Nanobody mutations against a DUF6970 domain-containing protein

The target is a DUF6970 domain-containing protein from Bacteroidota.

Target sequence: MKPWSFITVLSLLVVISCKKEDGLPKDIPDCLRQTIETAKQNEYGIEEVVEYEYQGQIVYAHTPSSKIADAATPIYDVTCNYVCSVGGFGGPMISQCNGENFFDKAIKKRVIWTR

Starting nanobody, numbered sequentially along the chain: QVQLVESGGGLVQAGGSLRLSCAASGITSSILEMGWYRQAPGKERELVAGIFVGDGTTYYADSVKGRFTISRDNAKNTVYLQMNSLKPEDTAVYYCAAFIFGPDIRTYWGQGTQVTVSS

All structures here are computed, and every effect on binding is judged from those models rather than measured.

1. What do P103T and D104M do to the starting design, our first reference? Prediction: Together they are expected to reduce affinity greatly. In the reference, the backbone of CDR3 residue Pro103 and its neighbor Asp104 both hydrogen-bond to target Asn42. The variant cannot be placed reliably, perhaps because methionine lacks the carboxylate and threonine loosens a turn that proline restrains.

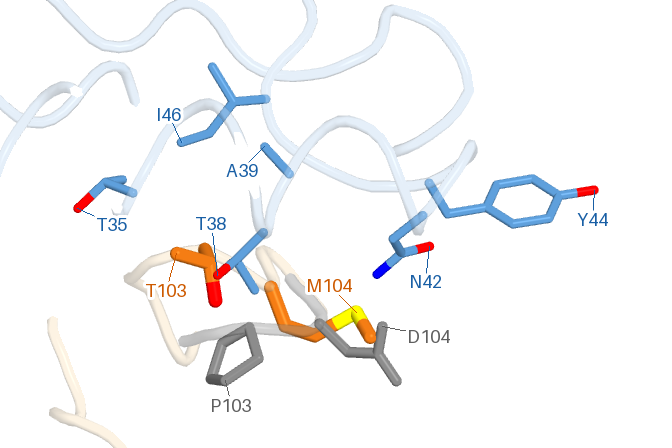
P103T and D104M near target Thr38, Ala39 and Asn42, with old side chains gray, new ones orange and target residues blue. In every panel, a dashed line is a polar contact in that particular model; the text goes by what most predictions agree on, which may be fewer bonds.

2. How does the nanobody respond to L32M and D55G? Prediction: It is predicted to bind worse. In CDR1, Met32 lies against target Pro74 and Tyr82 just as leucine does, while CDR2 position 55 only grazes target Gln96 before and after. The contacts do not explain the loss.

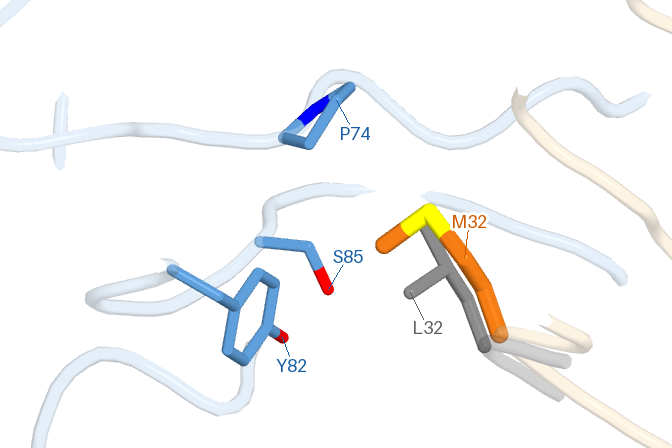
L32M beside target Pro74, Tyr82 and Ser85.

3. What about E33N, F99W and I105K together? Prediction: A large drop in affinity is expected. Binder Glu33 hydrogen-bonds to the backbone of target Phe89, Phe99 rests against that same residue, and Ile105 sits among target Gly45, Ile46, Pro64 and Ile68. No dependable complex emerges. A charged lysine seems ill suited to that nonpolar patch, though any of the three could contribute.

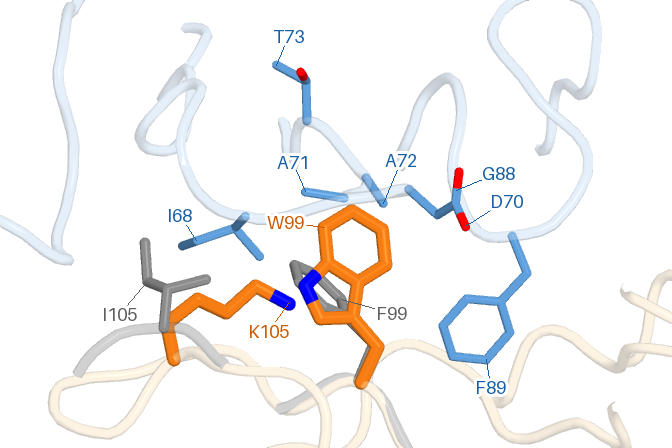
I105K and F99W laid onto the reference pose, near target Ile68, Ala71, Ala72 and Phe89.

4. What happens when two CDR3 rings grow, with F99W and F101W? Prediction: This design is predicted to bind far worse. Binder Phe99 meets target Ala71, Ala72 and Phe89, and Phe101 meets Ile46, His62 and Pro74. With two tryptophans the binding mode is uncertain, which suggests too much bulk at one or both sites.

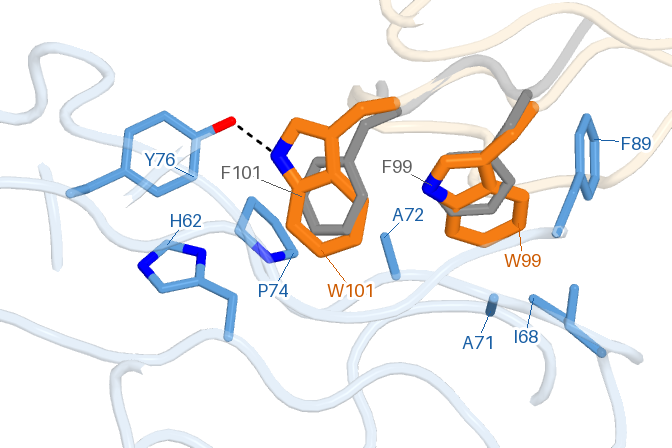
F101W and F99W among target His62, Ala72, Pro74 and Phe89.

5. And if F52E and T107E add two acidic side chains? Prediction: The pair is expected to enhance affinity. CDR2 position 52 gives up its packing against target Ile94 and Gln96, while CDR3 position 107 leaves target Phe89 to contact Ile68 and hydrogen-bond to Tyr44. The nanobody shifts, with Ile31 replacing Leu32 at target Tyr82 and Glu33 losing its backbone bond. The new contacts of Glu107 may outweigh these losses, but neither mutation is tested alone. This design becomes the reference.

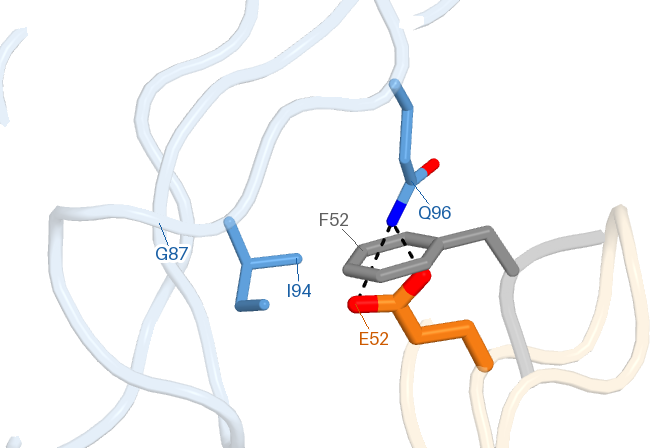
F52E near target Gly87, Ile94 and Gln96.

6. Where do E33W, G35E and D55T take us? Prediction: Binding is predicted to be much weaker. In CDR1, Glu33 lies against target Phe89 and Gly35 is just within its reach, while binder Asp55 skims target Gln96. The variant finds no convincing placement, possibly because tryptophan and glutamate crowd the space that the target's ring occupies.

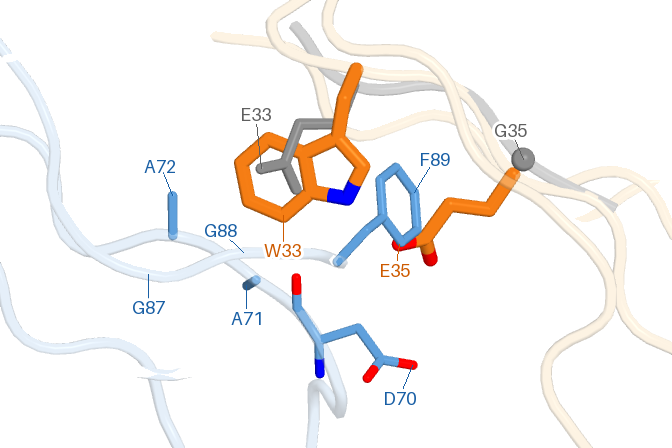
E33W and G35E laid onto the reference pose, near target Asp70, Gly88 and Phe89.

7. What follows from G50L and E107G? Prediction: They are expected to reduce affinity sharply. Gly50 in CDR2 lies at the edge of target Phe89, where leucine may not fit. Glycine at binder position 107 has no side chain to offer target Tyr44 or Ile68. The modelled complex is unreliable, so both explanations remain tentative.

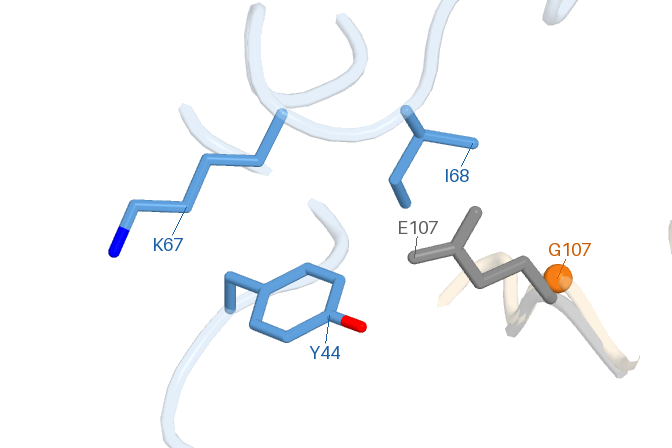
E107G laid onto the reference pose, beside target Tyr44, Lys67 and Ile68.

8. How do the smaller side chains of M34A and I51V fare? Prediction: Affinity is expected to stay about the same. Both binder positions have only marginal contact with target Phe89, before and after, and probably face the nanobody's core. Binder Glu33 gains a hydrogen bond to the backbone of target Ala72, while Tyr59 loses touch with target Gly90. The reference stays as it is.

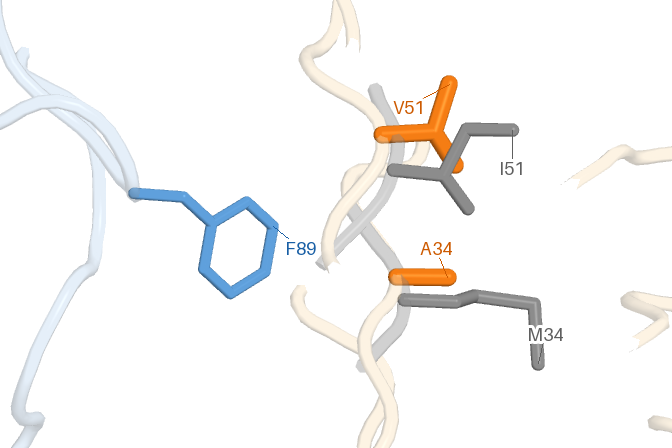
M34A and I51V near target Phe89.

9. What if E52F restores the original ring alongside R106S? Prediction: The result is predicted to bind far worse. Binder Phe52 settles against target Gln96. In CDR3, however, Arg106 contacts target Asn42 and hydrogen-bonds to the backbone of Tyr44, and the short serine does neither. Neighboring Glu107 also loses Tyr44, and Ile105 loses target His62, so arginine may help position this whole stretch.

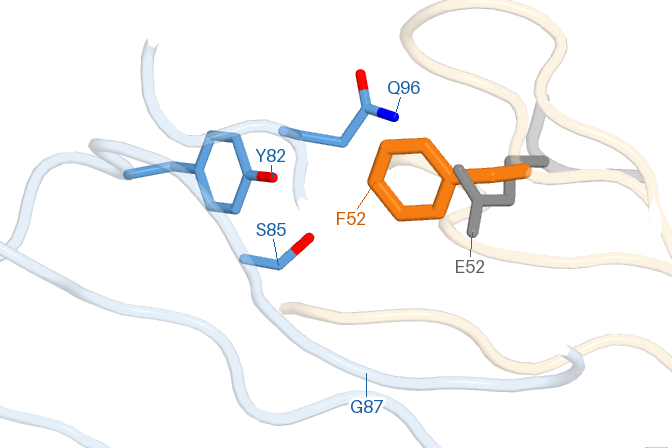
E52F near target Ser85, Gly87 and Gln96.

10. How do two leucines, D104L and I105L, behave in CDR3? Prediction: A steep loss of affinity is expected. In this reference, binder Asp104 hydrogen-bonds to target Asn42 and the backbone of Ile46, bonds that a leucine side chain cannot make. Leu105 stays nonpolar but branches differently from isoleucine. No trustworthy pose results, and the lost polar bonds are the more obvious suspect.

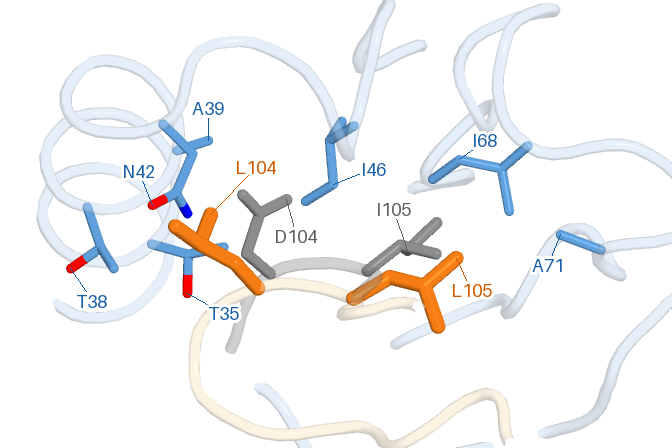
I105L and D104L laid onto the reference pose, near target Ala39, Asn42, Ile46 and Ile68.

11. What is the effect of E52D, Y59R and E107P? Prediction: The nanobody is predicted to bind much worse. Binder Glu52 has little contact to lose, but Tyr59 in CDR2 covers target Phe89, Gly90 and Ile94, and Glu107 bonds to target Tyr44. Arginine brings charge to a nonpolar surface and proline constrains the CDR3 backbone. Either might explain why the complex is so uncertain.

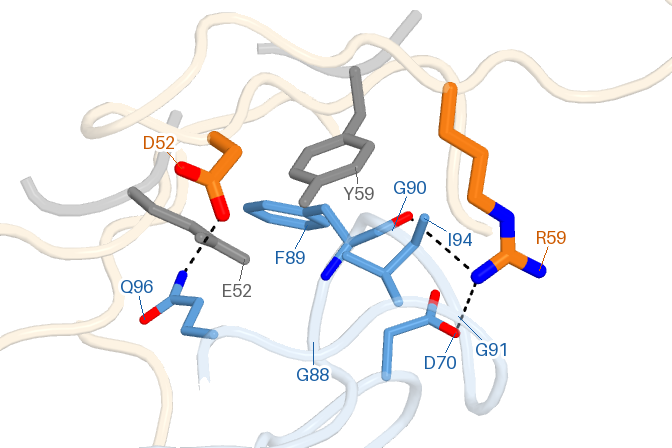
Y59R and E52D near target Phe89, Gly90, Ile94 and Gln96.

12. What comes of the nonpolar exchanges M34L and I105M? Prediction: They are expected to reduce affinity. Binder position 34 remains peripheral. Met105 keeps most of isoleucine's partners, trading target His62 for Ile68, but its neighbors suffer: Asp104 loses target Ala39 and the backbone bond to Ile46, and Arg106 loses target Asn42. The stiffer, branched isoleucine may seat the loop better.

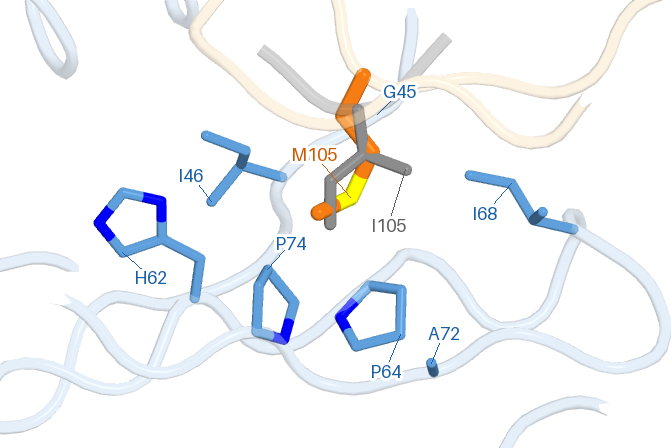
I105M among target Ile46, His62, Pro64, Ile68 and Pro74.

13. Suppose we combine F99D with E107T? Prediction: Far weaker binding is predicted, with no credible placement on the target. Binder Phe99 spans target Ile68 and Phe89, where aspartate would put a charge between hydrophobic groups. Thr107 already appears in the starting design, which docks well defined, so Asp99 is the likelier cause.

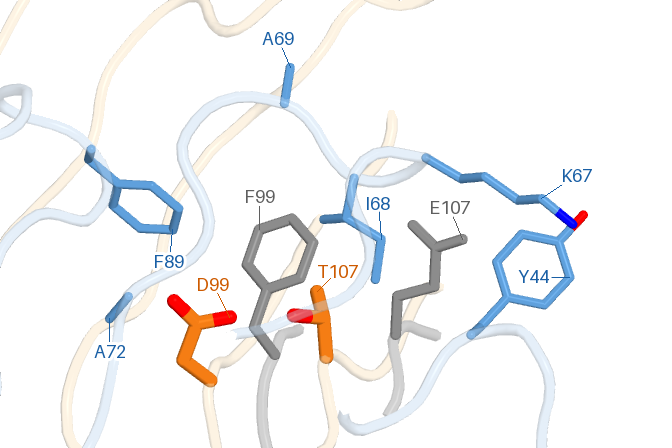
E107T and F99D near target Tyr44, Ile68 and Phe89.

14. What do F99P, I105T and R106H make of CDR3? Prediction: They are expected to reduce affinity severely. Proline removes the ring that meets target Phe89, threonine is smaller and more polar in the patch around target Ile46, and histidine may fall short of the backbone of target Tyr44. The model cannot settle on a complex, and the three effects cannot be separated.

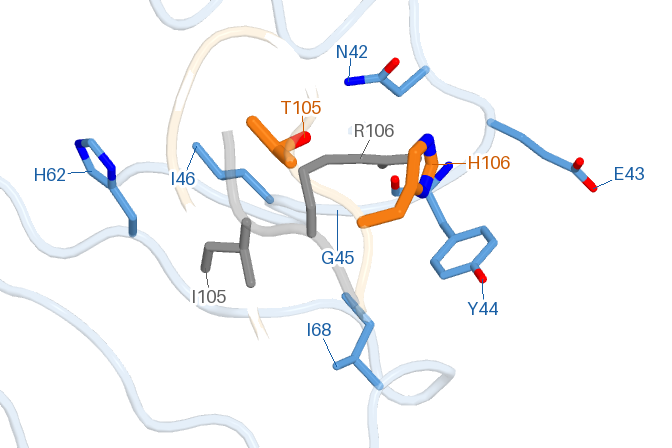
I105T and R106H laid onto the reference pose, near target Asn42, Tyr44 and Ile46.

15. What happens when I100L joins E52F and R106S? Prediction: This design is predicted to bind worse than the reference, though by less than design 9. Binder Phe52 now spreads over target Gly87 to Phe89, Ile94 and Gln96, but positions 106 and 107 again lose target Tyr44. Only Leu100 in CDR3 distinguishes the two designs. Like isoleucine, it has no lasting target contact, so any benefit is presumably indirect.

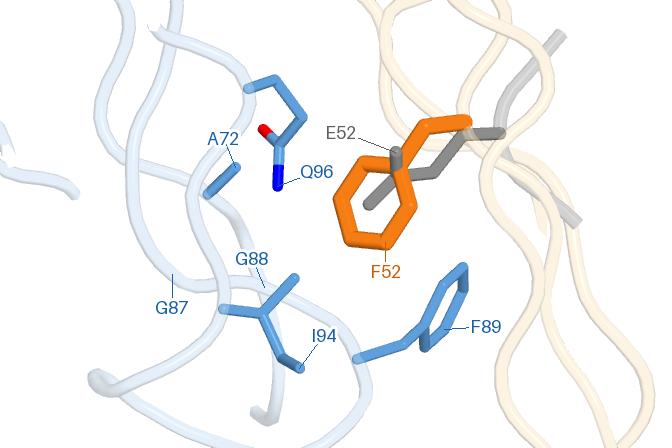
E52F beside target Gly87, Gly88, Phe89, Ile94 and Gln96.

16. How about I31L, F99N and D104Y? Prediction: Affinity is expected to fall a long way. Ile31 in CDR1 touches target Tyr82, and leucine is a modest change there. Asparagine, though, replaces the binder's ring at target Ile68 and Phe89, while tyrosine replaces the compact acid at target Asn42. Either could plausibly account for the absence of a reliable pose.

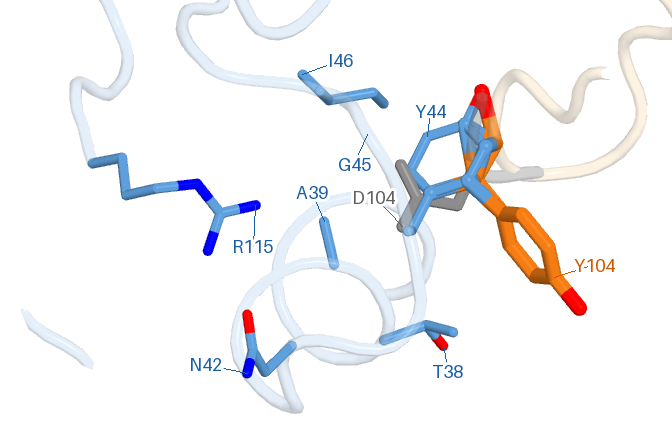
D104Y near target Ala39, Asn42, Gly45 and Ile46.

17. And D104Y paired with R106Q? Prediction: The pair is predicted to bind far worse, with an ill-defined complex. Between them, binder Asp104 and Arg106 hydrogen-bond to target Asn42 and the backbones of Tyr44 and Ile46. Tyrosine and glutamine can form hydrogen bonds too, but their different sizes and lack of charge may not suit this loop.

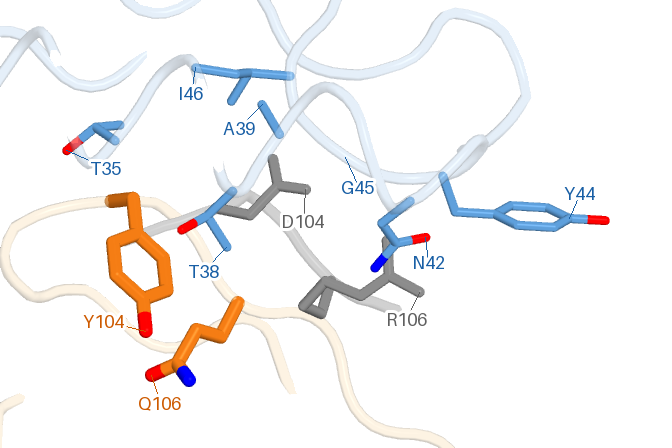
D104Y and R106Q near target Asn42, Tyr44, Gly45 and Ile46.

18. What do we get from E52F, Y59N and F101I? Prediction: This design is predicted to bind better. Binder Phe52 regains target Ile94 and Gln96, while Asn59 keeps Gly90 and Ile94 but leaves Phe89. Ile101 retains target Pro74, exchanges Ala72 for Tyr82, and bonds through its backbone to Tyr76. Binder Glu33 recovers its bond to the Phe89 backbone, and Leu32 returns to Tyr82 in place of Ile31, although Glu107 loses Tyr44. The smaller residues at 59 and 101 may allow a closer fit, but no single mutation can take the credit. This becomes the reference.

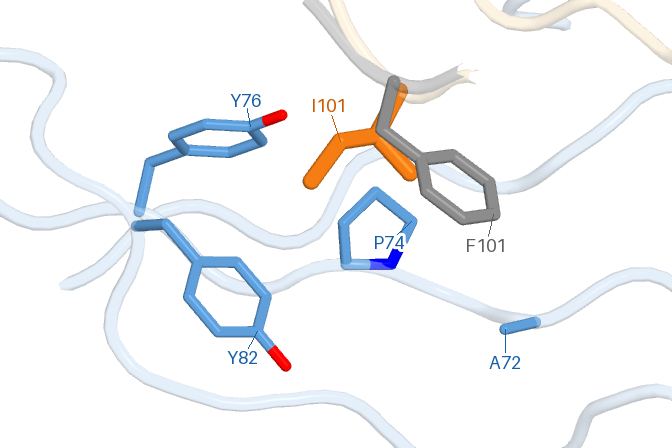
F101I among target Ala72, Pro74, Tyr76 and Tyr82.

19. What changes with D55S and I100L? Prediction: They are expected to enhance affinity. Binder Ser55 hydrogen-bonds to target Gln96, as aspartate does in the reference, but without the charge. Leu100 has no persistent target contact, and Ile101 loses its backbone bond to target Tyr76. These contacts do not explain the gain, although design 15 also hints at indirect help from Leu100. Both mutations are kept.

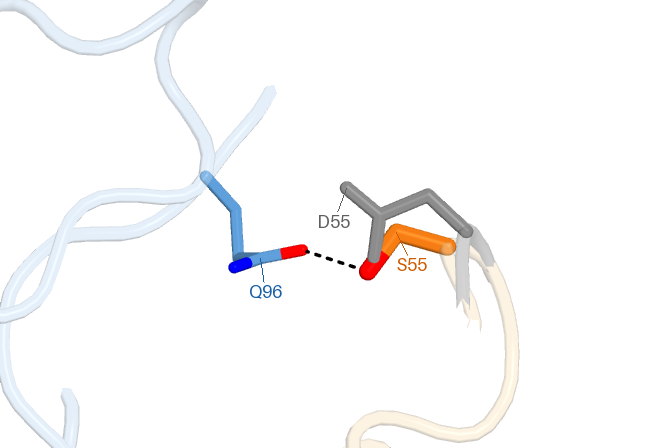
D55S beside target Gln96.

Design 19 is the best overall and is predicted to bind far better than the start, with a confidently modelled interface. It carries D55S, Y59N, I100L, F101I and T107E, with position 52 back to phenylalanine.

Final sequence: QVQLVESGGGLVQAGGSLRLSCAASGITSSILEMGWYRQAPGKERELVAGIFVGSGTTNYADSVKGRFTISRDNAKNTVYLQMNSLKPEDTAVYYCAAFLIGPDIREYWGQGTQVTVSS

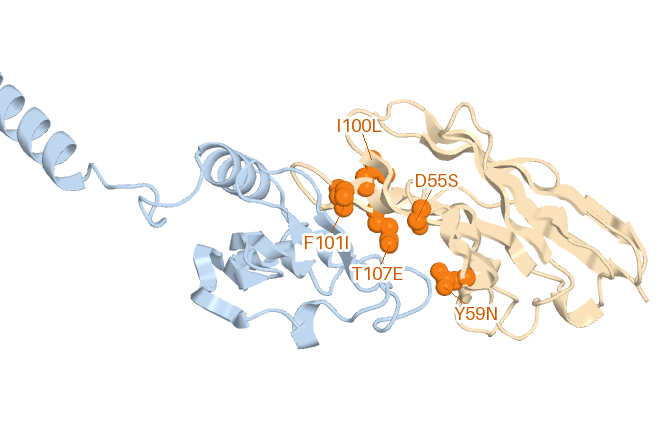
The final complex, with the target pale blue, the nanobody pale orange and side chains that differ from the start as orange spheres.

What, then, does this target want? The predictions favor enclosing target Phe89 with binder Glu33, Tyr37, Leu47, Ala97 and Phe99, with hydrogen bonds from Glu33 to its backbone and from Tyr37 to target Asp70. They also favor a CDR3 stretch of mixed chemistry: a small acid at 104 for target Asn42 and the Ile46 backbone, a branched hydrophobe at 105 for the patch around Ile46, Pro64 and Ile68, and arginine at 106 for the Tyr44 backbone.

Around these, the models favor Leu32 and Ile101 against target Tyr82, Glu107 against Ile68, Phe52 against Ile94 and Gln96, and a small hydrogen-bonding residue at 55 for Gln96. They argue against larger residues at binder glycines 35 and 50 and against replacing Phe99, Asp104, Ile105 or Arg106. Every design altering one of these is predicted to bind worse, though each also carries other mutations.